Target, a C-type lysozyme inhibitor domain-containing protein from Legionella: MKKIIILLLISSGCFADGYPNNITGLYKCKGSEIDTGLVFFCKMNIKKTQATYDVITKCNDGTFYLGTGIYDVVKHNLSLIFMNPKNKEETGVAMVDIKEDGTMTSVWTHLNKTTLGHMNCGKSFIAG

Starting nanobody (VHH): EVQLVESGGGLVQAGGSLRLSCVASGITIEDSNIAWYRQPPGNERDWVATIFRDFTEYADSVKGRFTVSRDNAKNTLYLQMNSLEPEDTATYYCWDAASDIWGQGTLVTVSS

Backbone model:
């Protein structure tokens, strides 16, 4: 006689209020700088660690940023610090709002800068 | 306290290879954003390579010739430098982003 143990896996939290509880994924982003009017395109790779998120951004001009973020699942925002290892003076912060469909809008700036940039991101189904 | 100690520098002919090491204490290499920089004689420090988690990236001038890797058991970062050119002559430093600590550097001289 065989014992069958059925392990019921319950997915939790993802649909409680219609917003994502985990923002891990690949994103295609369009950004702009207010003071220059420059428009640029980047890809973001977001990965949950333990209590934080790793956020790696690569832009079409070859620039990249390494960041750490704290995602508030109640307020649906990500507080992000980021830096460019090629030029450490390009260290900055972003306030990222996550929408119900998982798209993102953000404002960002660099250390000691007095102007803002914007970025809008949608989830990508293409790895990398 | 965070300490980084580079080694493996020396004199090498153009076309040769060297492997640099950066031994860390006070941090865990596996969890750290670490970079290699180099300072050519009389010039500013230039970024060479970054490793963080599974992410690696290289300066265009070294891409395809240099490889960064780590040995987590030894808490050590490596820079494998192949096809060396005289323009690669510099003091090489490792840098921990979180602590902003630099090693003392190791000199690489590439003769033509």
């Amino acid at each position: 006689m065989k014992k069958i143990i059925i392990l019921l896996l319950i997915s939790s939290g993802c649909f409680a209020d219609g917003y994502p509880n985990n923002i891990t994924g690949l994103y295609k982003c369009k950004g702009s700088e207010i003071d220059t009017g420059l428009v640029f395109f980047c890809k973001m790779n977001i990965k949950k660690t333990q209590a934080t998120y790793d956020v790696i951004t690569k832009c079409n001009d070859g620039t990249f940023y390494l960041g750490t973020g704290i995602y508030d699942v109640v307020k649906h925002n990500l507080s992000l610090i980021f830096m460019n290892p090629k030029n450490k003076e390009e260290t900055g912060v972003a306030m990222v709002d996550i929408k119900e469909d998982g798209t993102m809008t953000s404002v960002w700036t660099h250390l000691n800068k007095t102007t803002l940039g914007h970025m809008n991101c949608g989830k990508s189904f293409i790895a990398g | 306290e965070v300490q980084l100690v580079e080694s493996g520098g020396g004199l090498v002919q153009a076309g040769g290879s060297l492997r640099l090491s950066c031994v860390a204490s006070g941090i865990t290499i596996e969890d750290s954003n670490i970079a290699w920089y180099r300072q050519p004689p009389g010039n500013e420090r230039d970024w060479v390579a970054t490793i963080f988690r599974d992410f690696t990236e290289y300066a265009d001038s070294v891409k395809g010739r240099f490889t960064v890797s780590r040995d987590n058991a030894k808490n050590t970062l490596y820079l494998q430098m192949n096809s060396l050119e005289p323009e690669d002559t510099a003091t090489y430093y490792c840098w921990d982003a979180a602590s902003d600590i630099w090693g003392q550097g190791t000199l690489v001289t590439v003769s033509s």

The site lay on the target's strands (D54, V55, I56, K58, F64, L66, G67, M83) and a loop (P85, K86, K88). The binder covered the strands mainly with CDR2 and reached the loop with CDR3 and framework residues Y37 and W47. Numbering is sequential along each chain, not Kabat or IMGT, and mutations always refer to the binder. All structures and outcomes here reflect a computer prediction of the interface, and none was measured in a lab.

## Variant 1: T50S, F52I, E57S

Against the starting design, the predicted binding of T50S, F52I and E57S together was judged far worse. In CDR2, T50 and E57 had rested on target F64, F52 had packed against target D54 and L66, and E57 had formed a salt bridge with target K58. The variant had no reliable pose. Shrinking all three side chains probably removed too much contact, though none could be singled out.

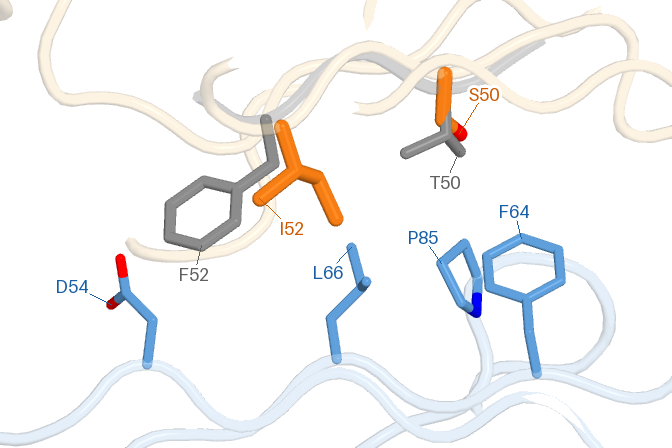
F52I and T50S laid onto the earlier pose near target D54, F64, L66 and P85, with old side chains gray, new ones orange and target residues blue. The close-ups each come from a single predicted structure, whose polar contacts are dashed; the description keeps to bonds found in a majority of the models.

## Variant 2: N33R, Y58E, D100N

With N33R, Y58E and D100N, predicted affinity fell sharply. N33 in CDR1 had only grazed target L66 and M83, Y58 in CDR2 had no consistent contact, and D100 in CDR3 had paired with target K88. No convincing pose emerged. A charged arginine beside two hydrophobic residues was one plausible problem among three simultaneous changes.

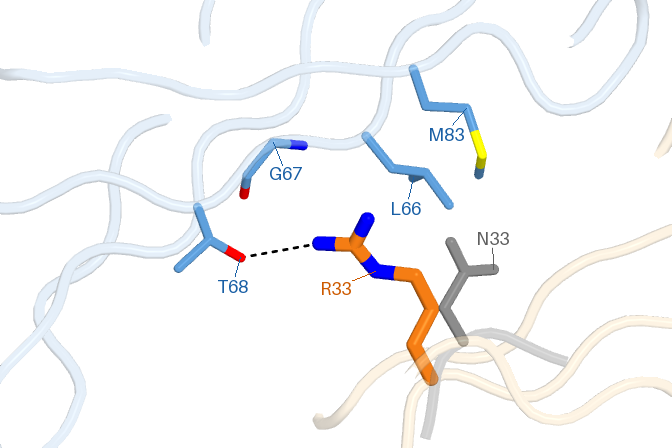
N33R beside target L66, G67, T68 and M83.

## Variant 3: N33T, T50D, A97L

The binder was changed by N33T, T50D and A97L, and predicted binding was severely impaired. T50D put a carboxylate where threonine had met target F64, which could be costly to bury. N33 and CDR3's A97 had both brushed target M83. Without a dependable pose, the cause stayed open.

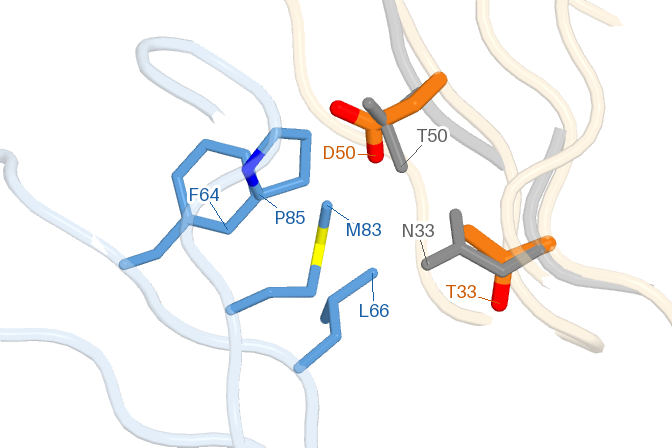
T50D and N33T laid onto the earlier pose near target F64, L66, M83 and P85.

## Variant 4: F52R, W95D, D100Y

The computed verdict on F52R, W95D and D100Y was strongly detrimental. Charged side chains replaced two packing aromatics: F52, on target D54 and L66, and CDR3's W95, on target M83 and K88. D100Y also removed an acid paired with K88. The binder could not be placed confidently, suggesting that any new charge pairs failed to replace the lost packing.

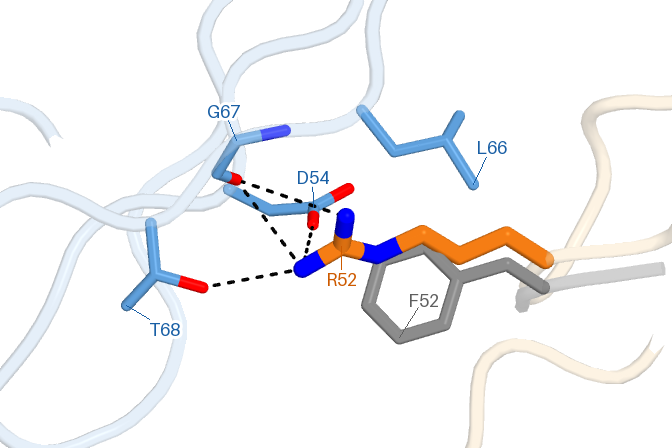
F52R near target D54, L66, G67 and T68.

## Variant 5: W95H

Following W95H, the binder was expected to bind less tightly. Tryptophan had laid its broad ring against target M83 and K88, and with histidine the pose became uncertain. This single mutation suggested that a smaller, more polar ring could not cover the methionine and lysine side chains as well.

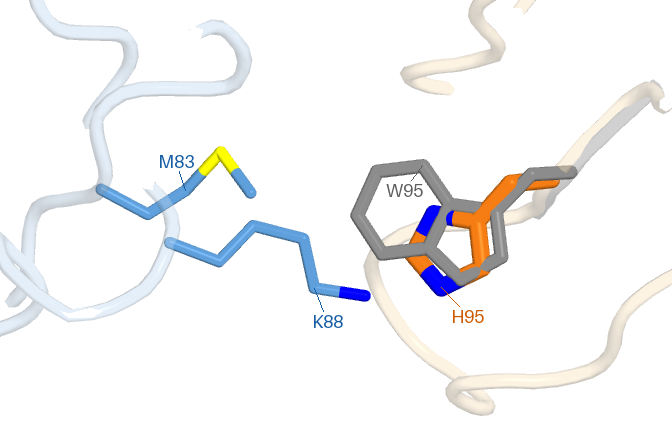
W95H beside target M83 and K88.

## Variant 6: R53F

R53F came out as a large predicted loss. R53 in CDR2 had both leaned on target D54 and formed a salt bridge with it. Phenylalanine offers bulk but no positive charge, and it left no trustworthy pose. The charge pair probably helped anchor this edge of the interface.

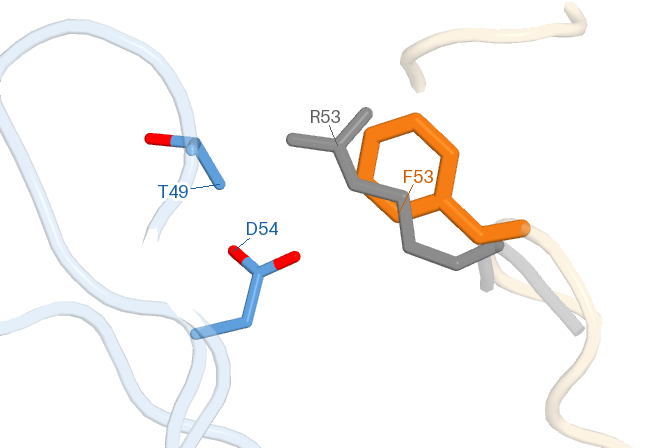
R53F laid onto the earlier pose near target T49 and D54.

## Variant 7: E57S

On its own, E57S was judged far worse in predicted binding than the best design so far. Serine is too short and lacks the charge to reproduce glutamate's salt bridge with target K58 or its packing on target F64. No firm pose remained. This mutation alone could therefore have accounted for variant 1.

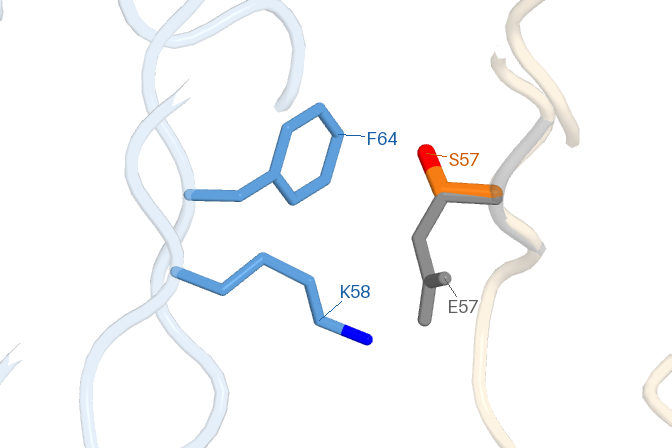
E57S laid onto the earlier pose near target K58 and F64.

## Variant 8: F52H, R53K, A97Y

Modelled affinity dropped steeply with F52H, R53K and A97Y. Histidine made the ring facing target L66 more polar, lysine kept the charge opposite target D54 with less reach, and tyrosine added bulk near target M83. The pose was unresolved, so whether lysine alone could stand in for arginine remained unknown.

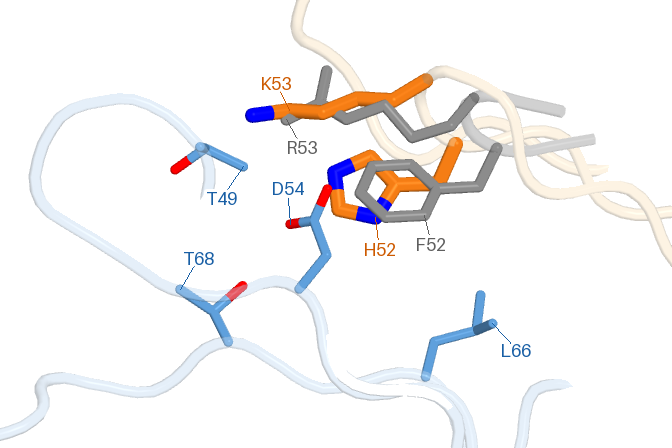
F52H and R53K near target T49, D54, L66 and T68.

## Variant 9: F52L, E57Q, A97Y

What followed from F52L, E57Q and A97Y was a major impairment of predicted binding. Leucine removed the flat ring over target L66, glutamine neutralized the partner of target K58, and tyrosine again enlarged the residue near target M83. No credible pose was found, and any of the three could have contributed.

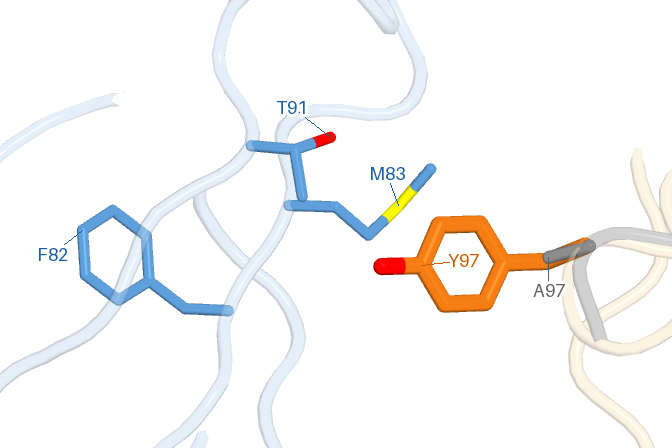
A97Y laid onto the earlier pose near target F82, M83 and T91.

## Variant 10: A97M

A97M was predicted to be highly detrimental. Alanine had made only glancing contact with target M83, yet methionine left the binder without a settled pose. That slight contact did not explain the result. Limited room was a reasonable guess, consistent with the leucine and tyrosine variants at this position.

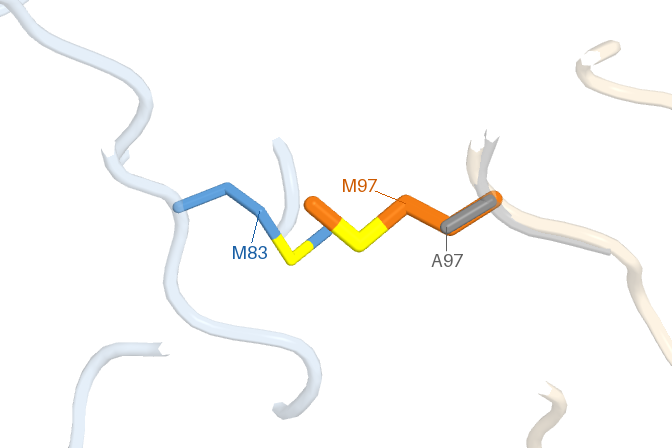
A97M laid onto the earlier pose beside target M83.

## Variant 11: T50S, F52Y, D100F

Following T50S, F52Y and D100F, the binder was expected to bind about as tightly as the best design so far. However, it adopted a different pose. S50 met target I34, Y52 lay on target V107 and L116, and F100 touched target K30, G31, S32 and V39. These replaced the old contacts with target F64, D54, L66 and K88, so the tie said little about the original site. The mutations were not kept.

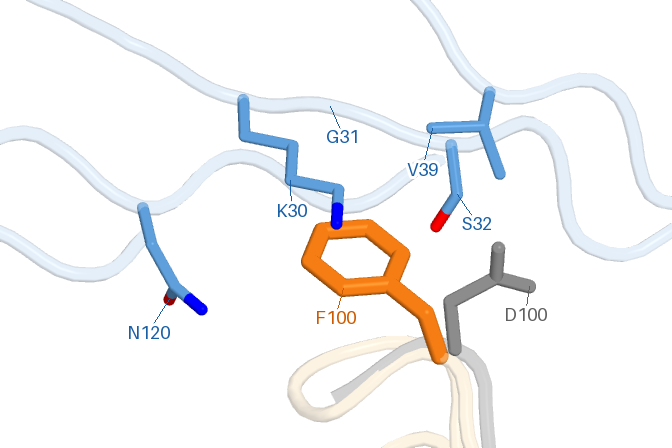
D100F, with the old binder laid onto the new pose, near target K30, G31, S32, V39 and N120.

## Variant 12: T50P, F52L, F55D

For T50P, F52L and F55D, the prediction was a heavy loss. F55 in CDR2 had covered target I56, F64 and L66, a hydrophobic patch poorly suited to aspartate. Leucine removed a second ring, and proline may have distorted the backbone at position 50. No clear pose was available to separate these effects.

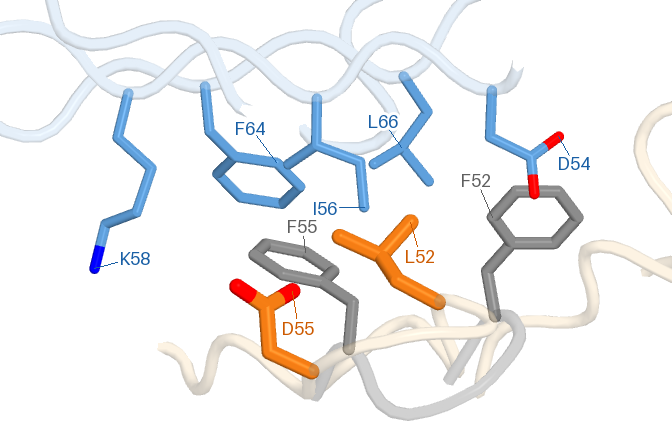
F55D and F52L laid onto the earlier pose near target D54, I56, K58, F64 and L66.

## Variant 13: N33I

N33I was judged better in predicted binding than the best design so far. Where asparagine had skimmed target L66 and M83, isoleucine packed against L66, and the binder's F52 gained a contact with target I56. A branched hydrocarbon probably suited this greasy surface better than a polar amide. N33I was carried forward.

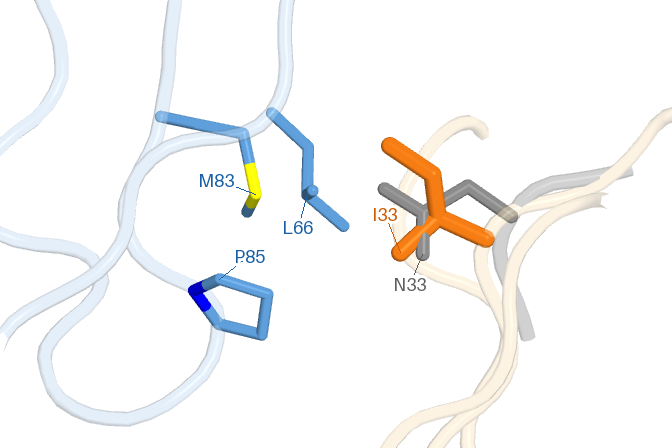
N33I beside target L66, M83 and P85.

## Variant 14: I29V, F52W, D100N

When I29V, F52W and D100N were added to the N33I design, predicted affinity rose. W52 touched the same target residues as F52 (D54, I56 and L66), perhaps covering them more fully with its larger ring. Position 29 in CDR1 made no lasting contact before or after. N100 lost the salt bridge to target K88, so that pair was dispensable here. No mutation was tested alone, and all three were carried forward into the new best design so far.

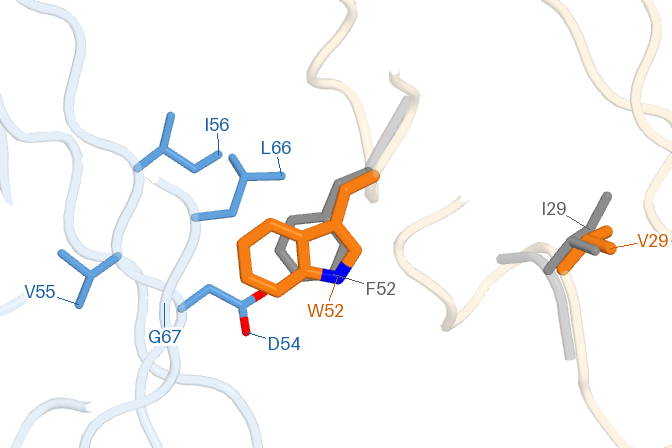
F52W and I29V, with target D54, V55, I56, L66 and G67.

## Variant 15: T50W, W52I, W95E

The binder was next changed by T50W, W52I and W95E, which greatly impaired predicted binding. T50 had been nestled against target F64 and P85, where tryptophan might not fit. The other mutations stripped large rings from target D54, I56 and L66 and from target M83, P85 and K88. No pose could be assigned with confidence.

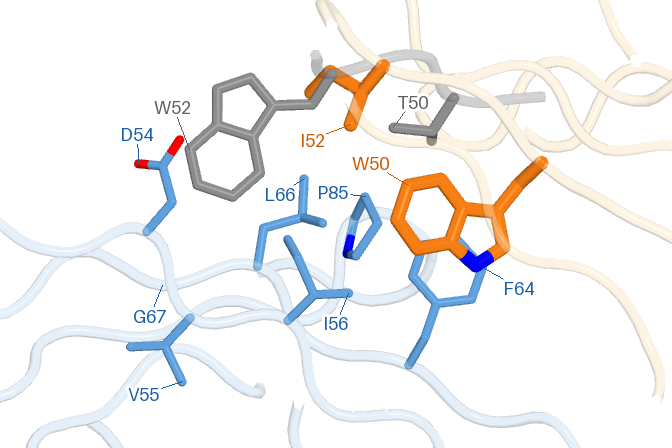
W52I and T50W near target D54, I56, F64, L66 and P85.

## Variant 16: W52M, F55V, W95Y

The modelled effect of W52M, F55V and W95Y was very detrimental. All three replacements could still offer nonpolar contact, but each was smaller, thinning the cover over target I56, F64, L66 and M83. The pose was again indeterminate. Size and shape seemed to matter in addition to hydrophobicity.

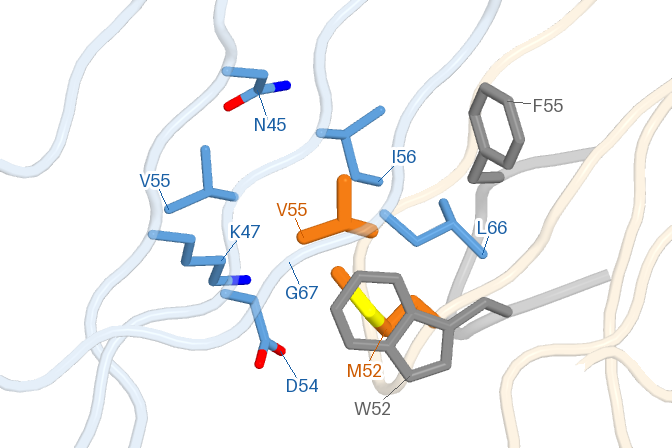
W52M and F55V near target D54, V55, I56, L66 and G67.

## Variant 17: A98G

Following A98G, the binder was expected to hold the target about as tightly as the best design so far. Neither alanine nor glycine at this CDR3 position made a persistent target contact, so losing the methyl group presumably cost little. A98 was retained.

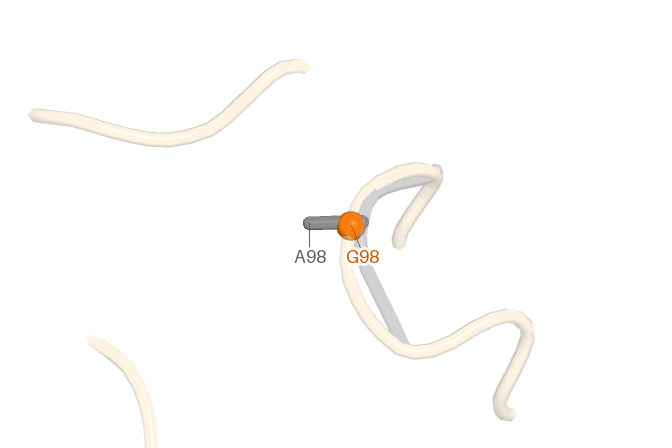
A98G, with no target residue close enough to be drawn.

## Variant 18: T50G

T50G gave a large predicted loss. Threonine had packed against target F64 and P85, and glycine yielded no well-defined pose. Deleting the side chain may have opened a gap in the interface or loosened the backbone leading into CDR2.

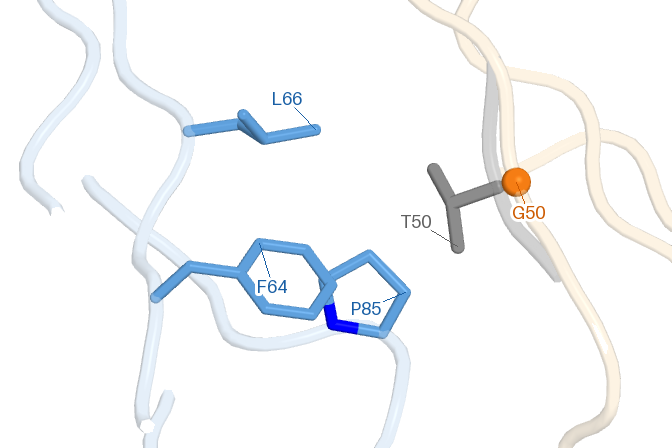
T50G laid onto the earlier pose near target F64, L66 and P85.

## Variant 19: T50I, R53F, F55Y

The predicted binding of T50I, R53F and F55Y was judged far worse than that of the best design so far. Isoleucine added bulk against target F64 and P85, tyrosine brought a hydroxyl to the patch of target I56, F64 and L66, and phenylalanine removed the salt bridge to target D54. No reliable pose resulted. R53F had been very damaging alone, so the other two could not be assessed.

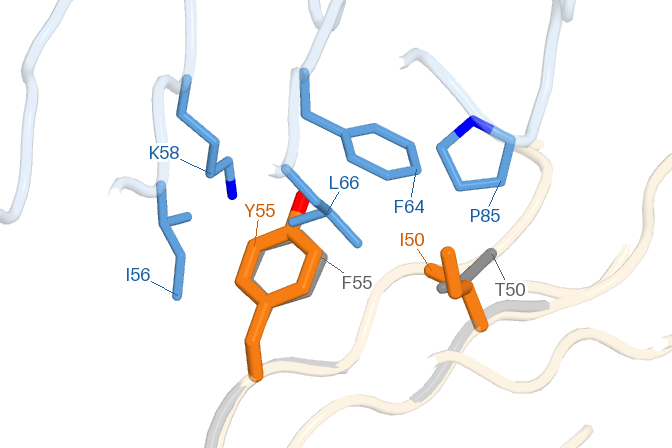
F55Y and T50I laid onto the earlier pose near target I56, K58, F64, L66 and P85.

## The overall best design

Variant 14 was the best overall, carrying I29V, N33I, F52W and D100N. Its predicted binding was far better than the starting design's, although confidence in the modelled interface was only moderate.

Final sequence: EVQLVESGGGLVQAGGSLRLSCVASGITVEDSIIAWYRQPPGNERDWVATIWRDFTEYADSVKGRFTVSRDNAKNTLYLQMNSLEPEDTATYYCWDAASNIWGQGTLVTVSS

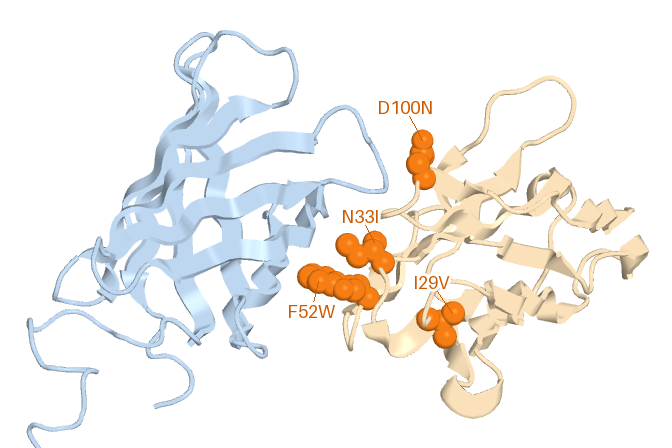
The whole final complex, with the target pale blue, the binder pale orange and side chains that differ from the start shown as orange spheres.

## What the predictions favor

The predictions favored broad hydrophobic cover over target I56, F64 and L66, supplied by the binder's I33, W52 and F55, with compact T50 against target F64 and P85. N33I was the only gain traced to a single mutation. Two charge pairs flanked this core: binder R53 with target D54, and binder E57 with target K58.

At the target's loop, the models favored a large ring at binder position 95, against target M83, P85 and K88. The framework helped too: Y37 hydrogen-bonded to the backbone of target P85, W47 packed on target F64, P85 and K86, and Y37 and W102 touched target K88. These three were never mutated, so their importance was untested. An acid at binder position 100 was not required, and position 98 tolerated glycine.

The predictions argued against neutralizing R53 or E57, shrinking W95, removing the side chain of T50 or enlarging A97. Smaller or charged replacements for the rings at 52 and 55 also looked best avoided, though that evidence came only from combined mutations.